Design review: a minibinder against a Lentilactobacillus kisonensis glycosyltransferase 2-like protein

The target was a glycosyltransferase 2-like domain-containing protein from Lentilactobacillus kisonensis, possibly just one domain of it. The site comprised an exposed strand and the helices and loops around it.

Target sequence: MQILAQFPISAYTDRKQVEAFTMTNSPLVTISIPAYNLGTYLQKTLQSIFEQTYQNFEIILVDDASTDSTAGTIREAAQKDDRIRAHYYEKHEGVSKARNFAIDNAKGDIIVFVTAMICWLRITLK

Starting binder, 94 residues: DAEVILEIVIANVDALIRNFLGNEDPEITEVEISLLFKDPKMARLVDLKELERVIEERYGSFVEIRELRRIDYEHKGKPMGLIRIKLTKIPSNQ

In silico complex, binder last:
Amino acid sequence: MQILAQFPISAYTDRKQVEAFTMTNSPLVTISIPAYNLGTYLQKTLQSIFEQTYQNFEIILVDDASTDSTAGTIREAAQKDDRIRAHYYEKHEGVSKARNFAIDNAKGDIIVFVTAMICWLRITLK
Amino acid sequence: DAEVILEIVIANVDALIRNFLGNEDPEITEVEISLLFKDPKMARLVDLKELERVIEERYGSFVEIRELRRIDYEHKGKPMGLIRIKLTKIPSNQ
């Protein structure tokens, strides 16, 4: 990758050292999505995550024994992108178990959890 | 580096707020976004006033901030840092 042409020589030396530390300290973000009967929202949520400006991430998808198309969407997404890691429960276990799984398996230094508070997540993960 | 950590937080929070606002289900009126830092010192580096300012600048006409704070968190005996953000949609005025 040609990055020398974009920087002054003296700034290049300091920037290469900063970039090496920044790439070493460019923290991986783990995005955790516990999923139970999400219908089409999972695909939209994944699209929003892939469109963000910070691209050093992985996604942990935990299917909490969904009965709709959710598990199929997870399988398709994980086949298309190596940053997606999927886990499937055999029975409905609830959001706390899915969260703890994500924390235990996250490779990232920062873990982001997304929950819709009122409707689908609170109702479906009880 | 505090500036780098804040940029990462803003990028992820921005993407998730956009997803929340793009959700047309009228029963989805609140979202919780939680950022868990395996190193609690990283959570302390996040300037919450600047994060609040950015959210209000970009989304203040569409969301109300119900909670934005750091919380001491523990997972299996290990201390971690949690930033919890709770937002509600502002009704009818989009």

At the start, the binder's first strand paired with the target's strand around Ile111 and Phe113, and its first helix lay across target Thr45, Gln52 and Tyr54. All structures were computed, and every effect on binding was a call from a model's assessment of the interface, never a measurement. Each variant was made from the working design, the best so far, and compared with it.

1. By the model's reckoning, p.Asn12His/p.Ala15Gly was a weaker binder than the starting design. In the binder's first helix, His12 kept the hydrogen bond to target Gln52 but packed against Val29, Gln52 and Tyr54 instead of Val112. Binder position 15 only grazed the target either way. The ring may have fitted poorly, or glycine may have loosened the helix.

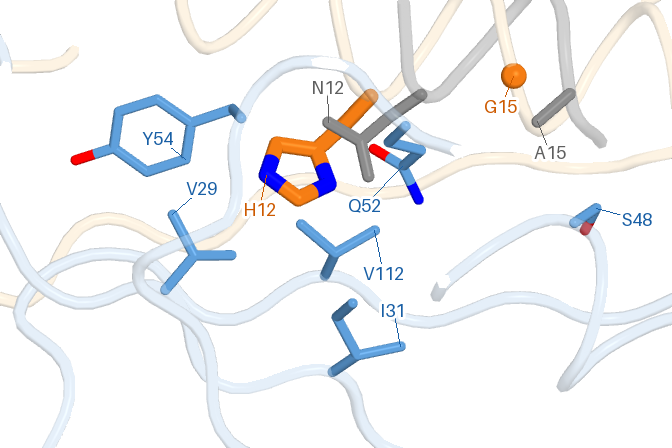
Close-up of p.Asn12His/p.Ala15Gly near target Val29, Gln52, Tyr54 and Val112, with old side chains gray, new ones orange and target residues blue. The close-ups each come from a single predicted structure, whose polar contacts are dashed; the discussion ignores those that don't recur across predictions.

2. For p.Asn12His/p.Leu36Glu vs. the starting design, the predicted advantage lay with the starting design, by a wide margin. The pose shifted, although binder His12 still bonded to target Gln52. On the binder's first strand, Glu36 kept leucine's contacts with target Ile111 and Phe113 but lost Ile103. Placing a charge in this hydrophobic patch was probably costly, though histidine may have contributed.

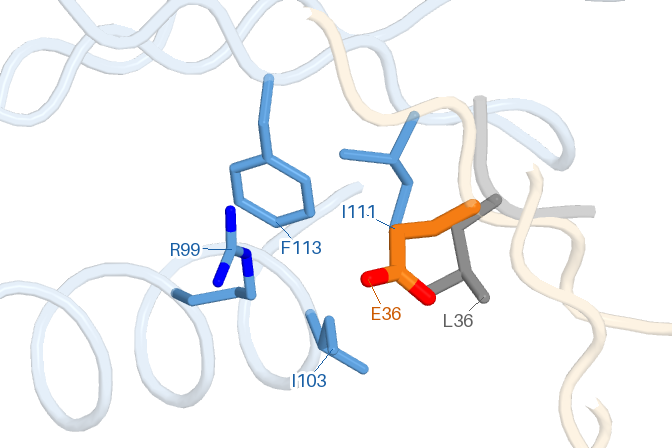
Close-up of p.Leu36Glu with target Ile103, Ile111 and Phe113.

3. The p.Asn12Gln/p.His75Phe variant was predicted to gain affinity, and became the working design. Binder Gln12, one carbon longer than asparagine, kept target Gln52 and Val112 and also reached Val29. On the second strand, binder Phe75 gave up histidine's hydrogen bond to target Asp104 and packed against Asn100, Ile103 and Asp104. Closer nonpolar contact at either position could explain the gain.

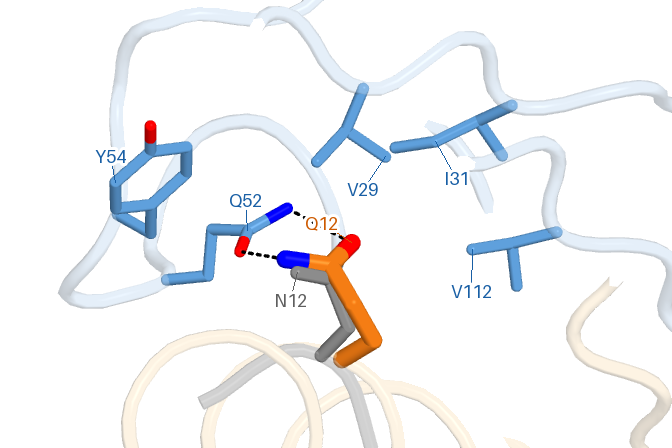
Close-up of p.Asn12Gln with target Val29, Gln52 and Val112.

4. The model reckoned p.Leu35Tyr/p.Phe37Tyr a far weaker binder than the working design. Both tyrosines, on the binder's first strand, kept their predecessors' partners, target Val112 and Ile110 respectively. However, binder Gln12 lost its packing against target Val29 and Val112. Added bulk and hydroxyl groups may have crowded this hydrophobic layer and displaced the helix.

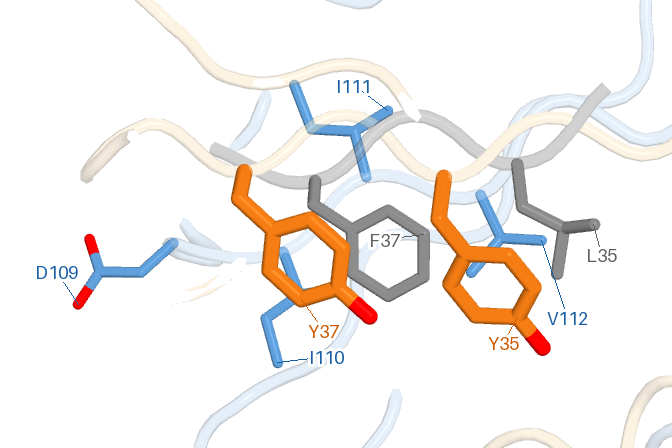
Close-up of p.Leu35Tyr/p.Phe37Tyr with target Ile110 and Val112.

5. For p.Ile8Val/p.Phe75His vs. the working design, predicted binding was a tie. The smaller Val8 in the binder's first helix still reached target Pro27 and Tyr54, and binder His75 recovered its hydrogen bond to target Asp104. This pointed to Gln12 as the likelier source of the earlier gain, although the accompanying valine prevented a clean test.

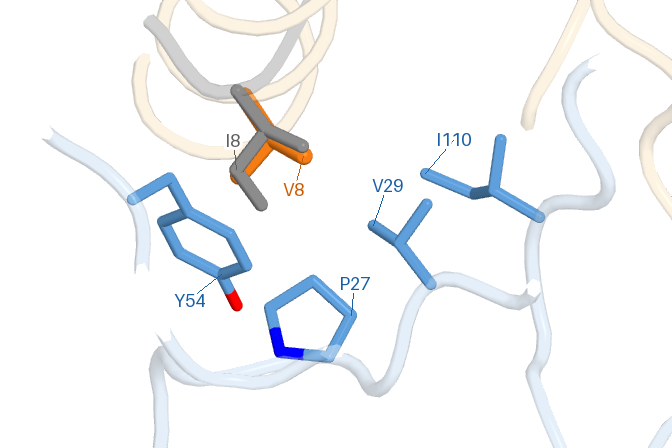
Close-up of p.Ile8Val with target Pro27 and Tyr54.

6. The p.Glu24Asp/p.Ile28Val variant was expected to keep the working design's affinity. Both changes lay in the loop after the binder's first helix. Asp24 brushed target Lys44 where glutamate had made no lasting contact, and Val28 settled against target Ile118, which isoleucine had only skimmed. These peripheral contacts apparently added little.

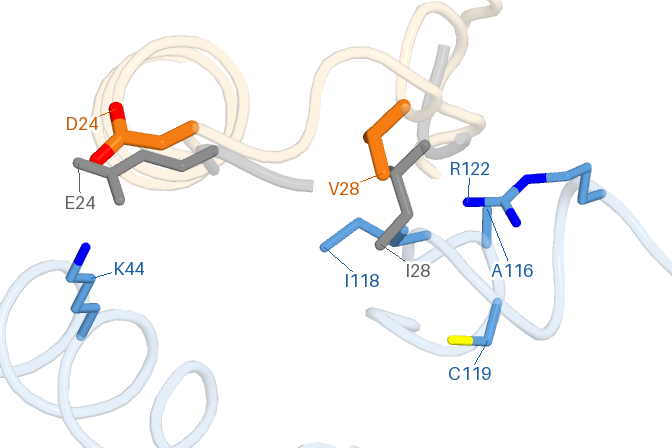
Close-up of p.Glu24Asp/p.Ile28Val with target Lys44 and Ile118.

7. By the model's reckoning, p.Ala11Gln/p.Phe37Leu bound more weakly than the working design. In the binder's helix, Gln11 packed against target Tyr54 and hydrogen-bonded to its backbone, where alanine had hardly made contact. Binder Leu37 still met target Ile110, but binder Asn19 lost its bond to the backbone of target Thr45. Leucine may have filled the space less well than phenylalanine, or glutamine may have nudged the helix.

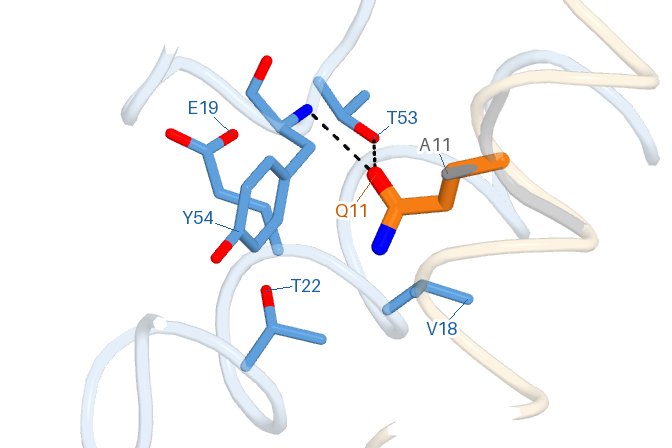
Close-up of p.Ala11Gln with target Thr53 and Tyr54, the old binder laid onto the new pose.

8. With p.Ala15Tyr/p.Glu27Met set against the working design, neither had a predicted advantage. Binder Tyr15 extended from the helix onto target Ser48, Ile49 and Gln52, well beyond alanine's reach. Meanwhile, Met27 in the binder's loop forfeited a salt bridge to target Arg122, and binder Asn19 switched its hydrogen bonding from target Thr45 to Ser48. Gains and losses may have cancelled.

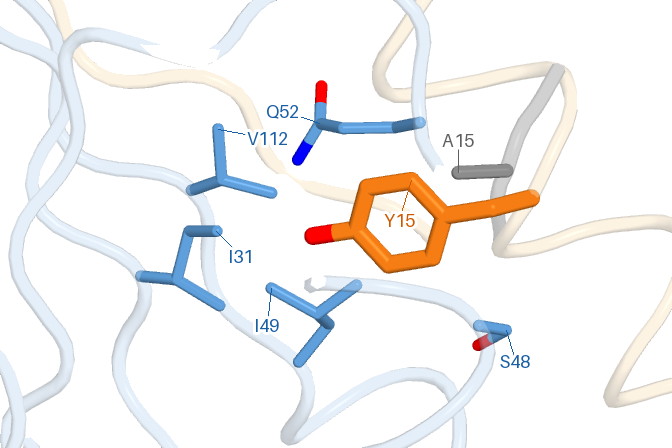
Close-up of p.Ala15Tyr with target Ser48, Ile49 and Gln52.

9. The p.Glu30Ser/p.Glu32Val variant was predicted to retain the working design's affinity. Early in the binder's first strand, Ser30 lost the backbone hydrogen bond to target Met117 but still packed against it. Binder Val32 kept the backbone bond to target Thr115 and added contact with Met117. Neither glutamate appeared essential.

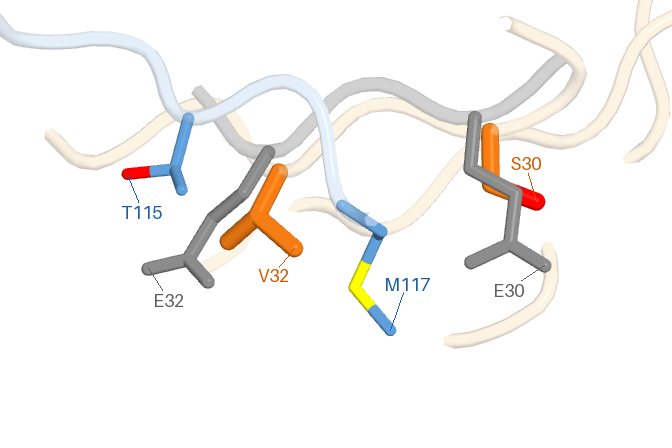
Close-up of p.Glu30Ser/p.Glu32Val with target Thr115 and Met117.

10. The model judged p.Asn23Asp/p.Tyr73Phe a weaker binder than the working design. Asp23 in the binder's loop rested on target Tyr41 as asparagine had, and Phe73 on its second strand packed against target Ile103, which tyrosine had only grazed. The contacts did not explain the decline, though a new charge beside an aromatic ring was one possible cost.

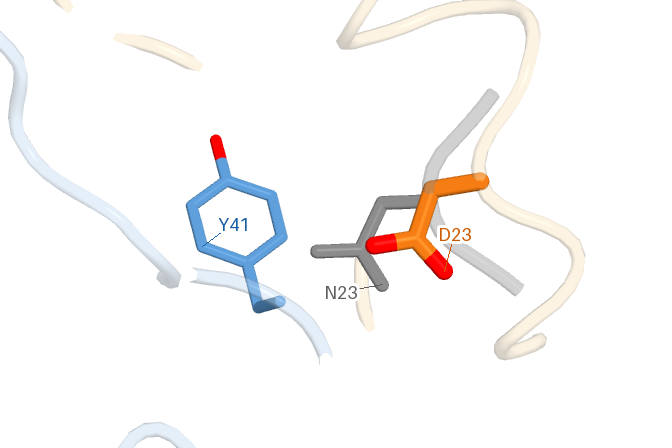
Close-up of p.Asn23Asp with target Tyr41.

11. For p.Glu30Asp/p.Val31Ala vs. the working design, the predicted result was a draw. Binder Asp30 preserved the backbone bond and packing with target Met117, and binder position 31 remained marginal to the interface. Binder Glu27 and Thr29 formed new backbone bonds to target Cys119 and Met117, and binder Arg18 bridged to target Glu51. Extending the strand pairing brought no evident benefit.

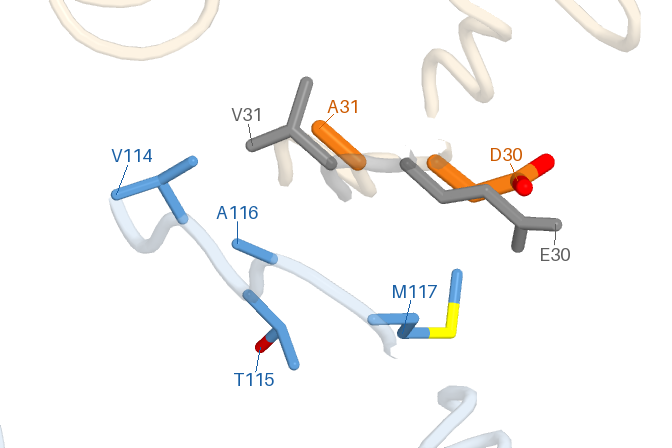
Close-up of p.Glu30Asp/p.Val31Ala with target Thr115, Ala116 and Met117.

12. The p.Leu16Pro/p.Phe75Tyr variant was expected to hold its affinity. Binder Pro16 still touched target Val114, although nearby binder Asn19 lost its packing and backbone bond with target Thr45. Binder Tyr75 kept phenylalanine's packing and added hydrogen bonds to target Asp104 and the Asn100 backbone. Proline usually strains a helix, so those bonds may have masked a cost.

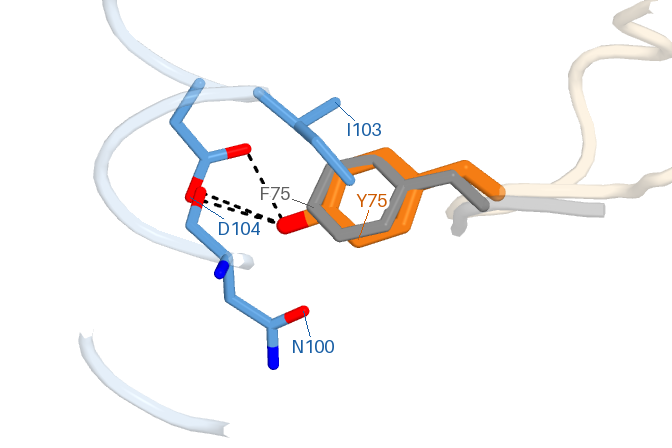
Close-up of p.Phe75Tyr with target Asn100, Ile103 and Asp104.

13. By the model's reckoning, p.Glu32Pro/p.Lys86Ile was a stronger binder, and it became the working design. Binder Pro32, lacking a backbone NH, gave up the strand pairing with target Thr115 and packed against Leu121. Position 86, on the binder's third strand, had no stable target contact before or after. Binder Arg18 engaged target Ser48 and Glu51, and binder Tyr73 met target Leu125. Proline may have favored a different arrangement of the target's tail, but an indirect effect of isoleucine was also possible.

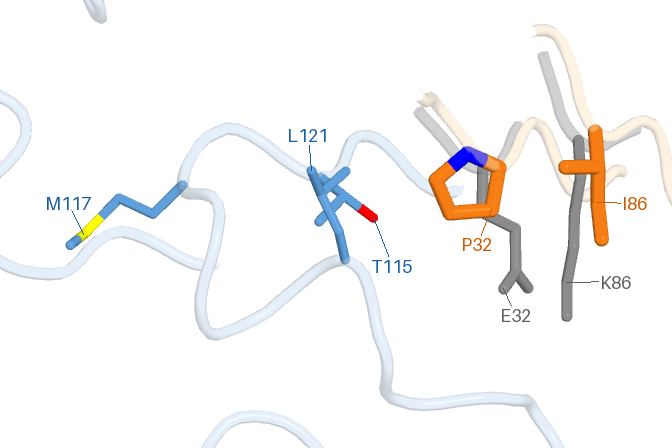
Close-up of p.Glu32Pro/p.Lys86Ile with target Thr115, Met117 and Leu121.

14. For p.Asn19Leu/p.Ile28Val vs. the new working design, predicted binding came out even. In the binder's helix, Leu19 exchanged a hydrogen bond to target Thr45 for broader packing across Tyr41, Lys44 and Thr45. Binder Val28 lost touch with target Ile118, and binder Pro32 with target Leu121. Nonpolar contact seemed able to substitute for the hydrogen bond.

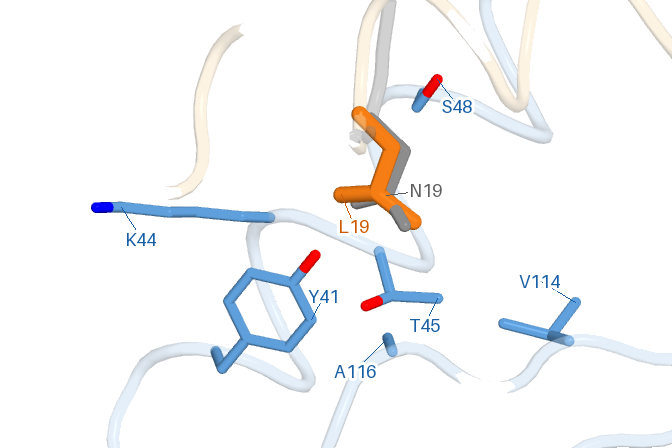
Close-up of p.Asn19Leu with target Tyr41, Lys44 and Thr45.

15. The p.Ile8Met/p.Ala11Ser variant was predicted to match the working design's affinity. Binder Met8 stayed on target Tyr54 but traded Pro27 for Val29 and Ile110. Binder Ser11 formed hydrogen bonds with target Gln52, Thr53 and Tyr54, which alanine had merely skimmed. Those bonds may only have replaced bonds to water.

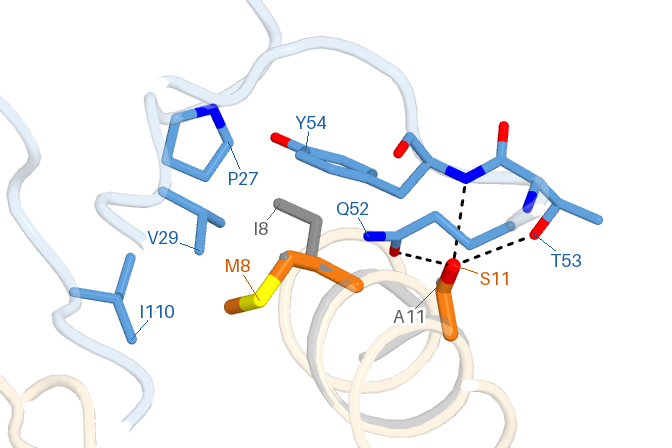
Close-up of p.Ile8Met/p.Ala11Ser with target Pro27, Val29, Gln52, Thr53, Tyr54 and Ile110.

16. The model rated p.Glu30Lys/p.Asp47Ser about as good a binder as the working design. Binder Glu30 by now only brushed target Leu121, and lysine made no persistent contact. Binder loop position 47 had no steady partner in either form. Both lay largely outside the interface, which probably explained why even a charge reversal was tolerated.

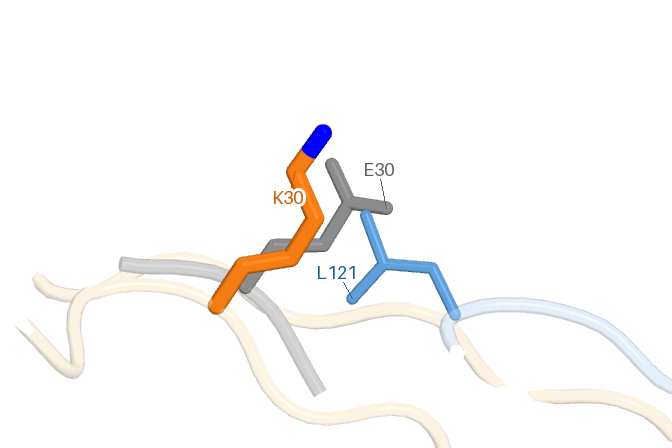
Close-up of p.Glu30Lys with target Leu121.

17. For p.Asn19Leu/p.Ser34Val vs. the working design, the prediction was again a tie. Binder Leu19 lost the hydrogen bond to target Thr45 and packed against Lys44 and Thr45. On the first strand, binder Val34 kept serine's backbone pairing and packing with target Phe113. That pairing involved the main chain, so a strand-friendly valine could plausibly serve equally well.

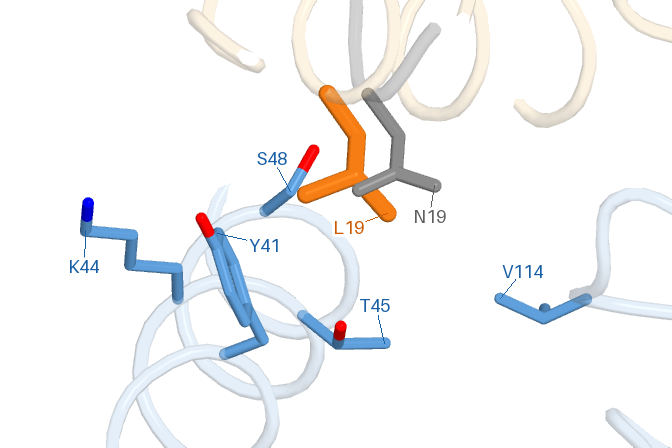
Close-up of p.Asn19Leu with target Lys44 and Thr45.

18. The p.Tyr73Ile/p.Phe75Tyr variant was expected to keep the working design's affinity. Binder Ile73 still packed against target Leu125 but lost tyrosine's hydrogen bond to its backbone. Binder Tyr75 again added bonds to target Asn100 and Asp104. These effects may have balanced, or both may have been small.

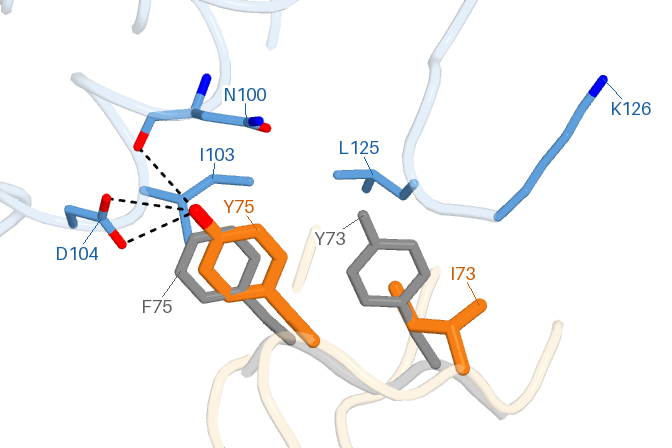
Close-up of p.Tyr73Ile/p.Phe75Tyr with target Asn100, Ile103, Asp104 and Leu125.

The best design overall was variant 13, carrying p.Asn12Gln/p.Glu32Pro/p.His75Phe/p.Lys86Ile. It was predicted to bind more strongly than the starting design, with a confidently modelled interface.

Final sequence: DAEVILEIVIAQVDALIRNFLGNEDPEITEVPISLLFKDPKMARLVDLKELERVIEERYGSFVEIRELRRIDYEFKGKPMGLIRIILTKIPSNQ

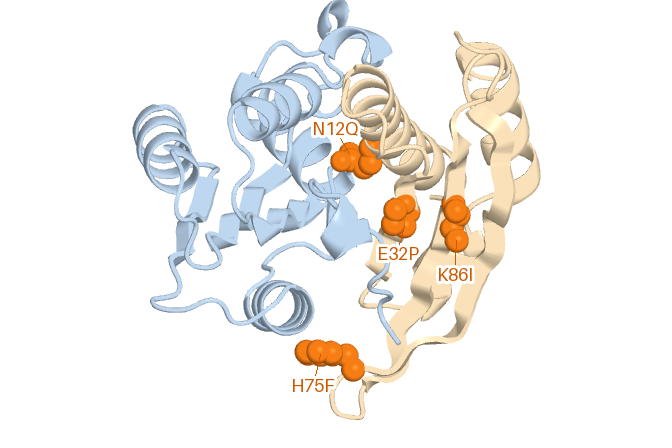
The whole final complex, with the target pale blue, the binder pale orange and side chains that differ from the start as orange spheres.

The predictions favored a binder strand paired through positions 34, 36 and 38 with target Phe113, Ile111 and Asp109. Binder Leu35, Leu36 and Phe37 supplied the hydrophobic side chains over target Val112, Ile103, Phe113 and Ile110, and every variant that altered them was predicted to be weaker. In the helix, the model favored glutamine at binder position 12, bonding to target Gln52 while covering Val29 and Val112. It also favored proline at 32 together with isoleucine at 86, a pair never separated.

Elsewhere the predictions allowed more choice: isoleucine, valine or methionine at binder position 8 against target Tyr54, asparagine or leucine at 19 against Thr45, and a ring of histidine, phenylalanine or tyrosine at 75 against Ile103 and Asp104. Extra hydrogen bonds around the rim did not reliably improve predicted binding.

The predictions argued most strongly against charge at binder position 36 and tyrosines at 35 and 37. They also disfavored histidine at 12, and the pairs p.Ala11Gln/p.Phe37Leu and p.Asn23Asp/p.Tyr73Phe. Because changes always came in pairs, each warning applied most firmly to the combination tested.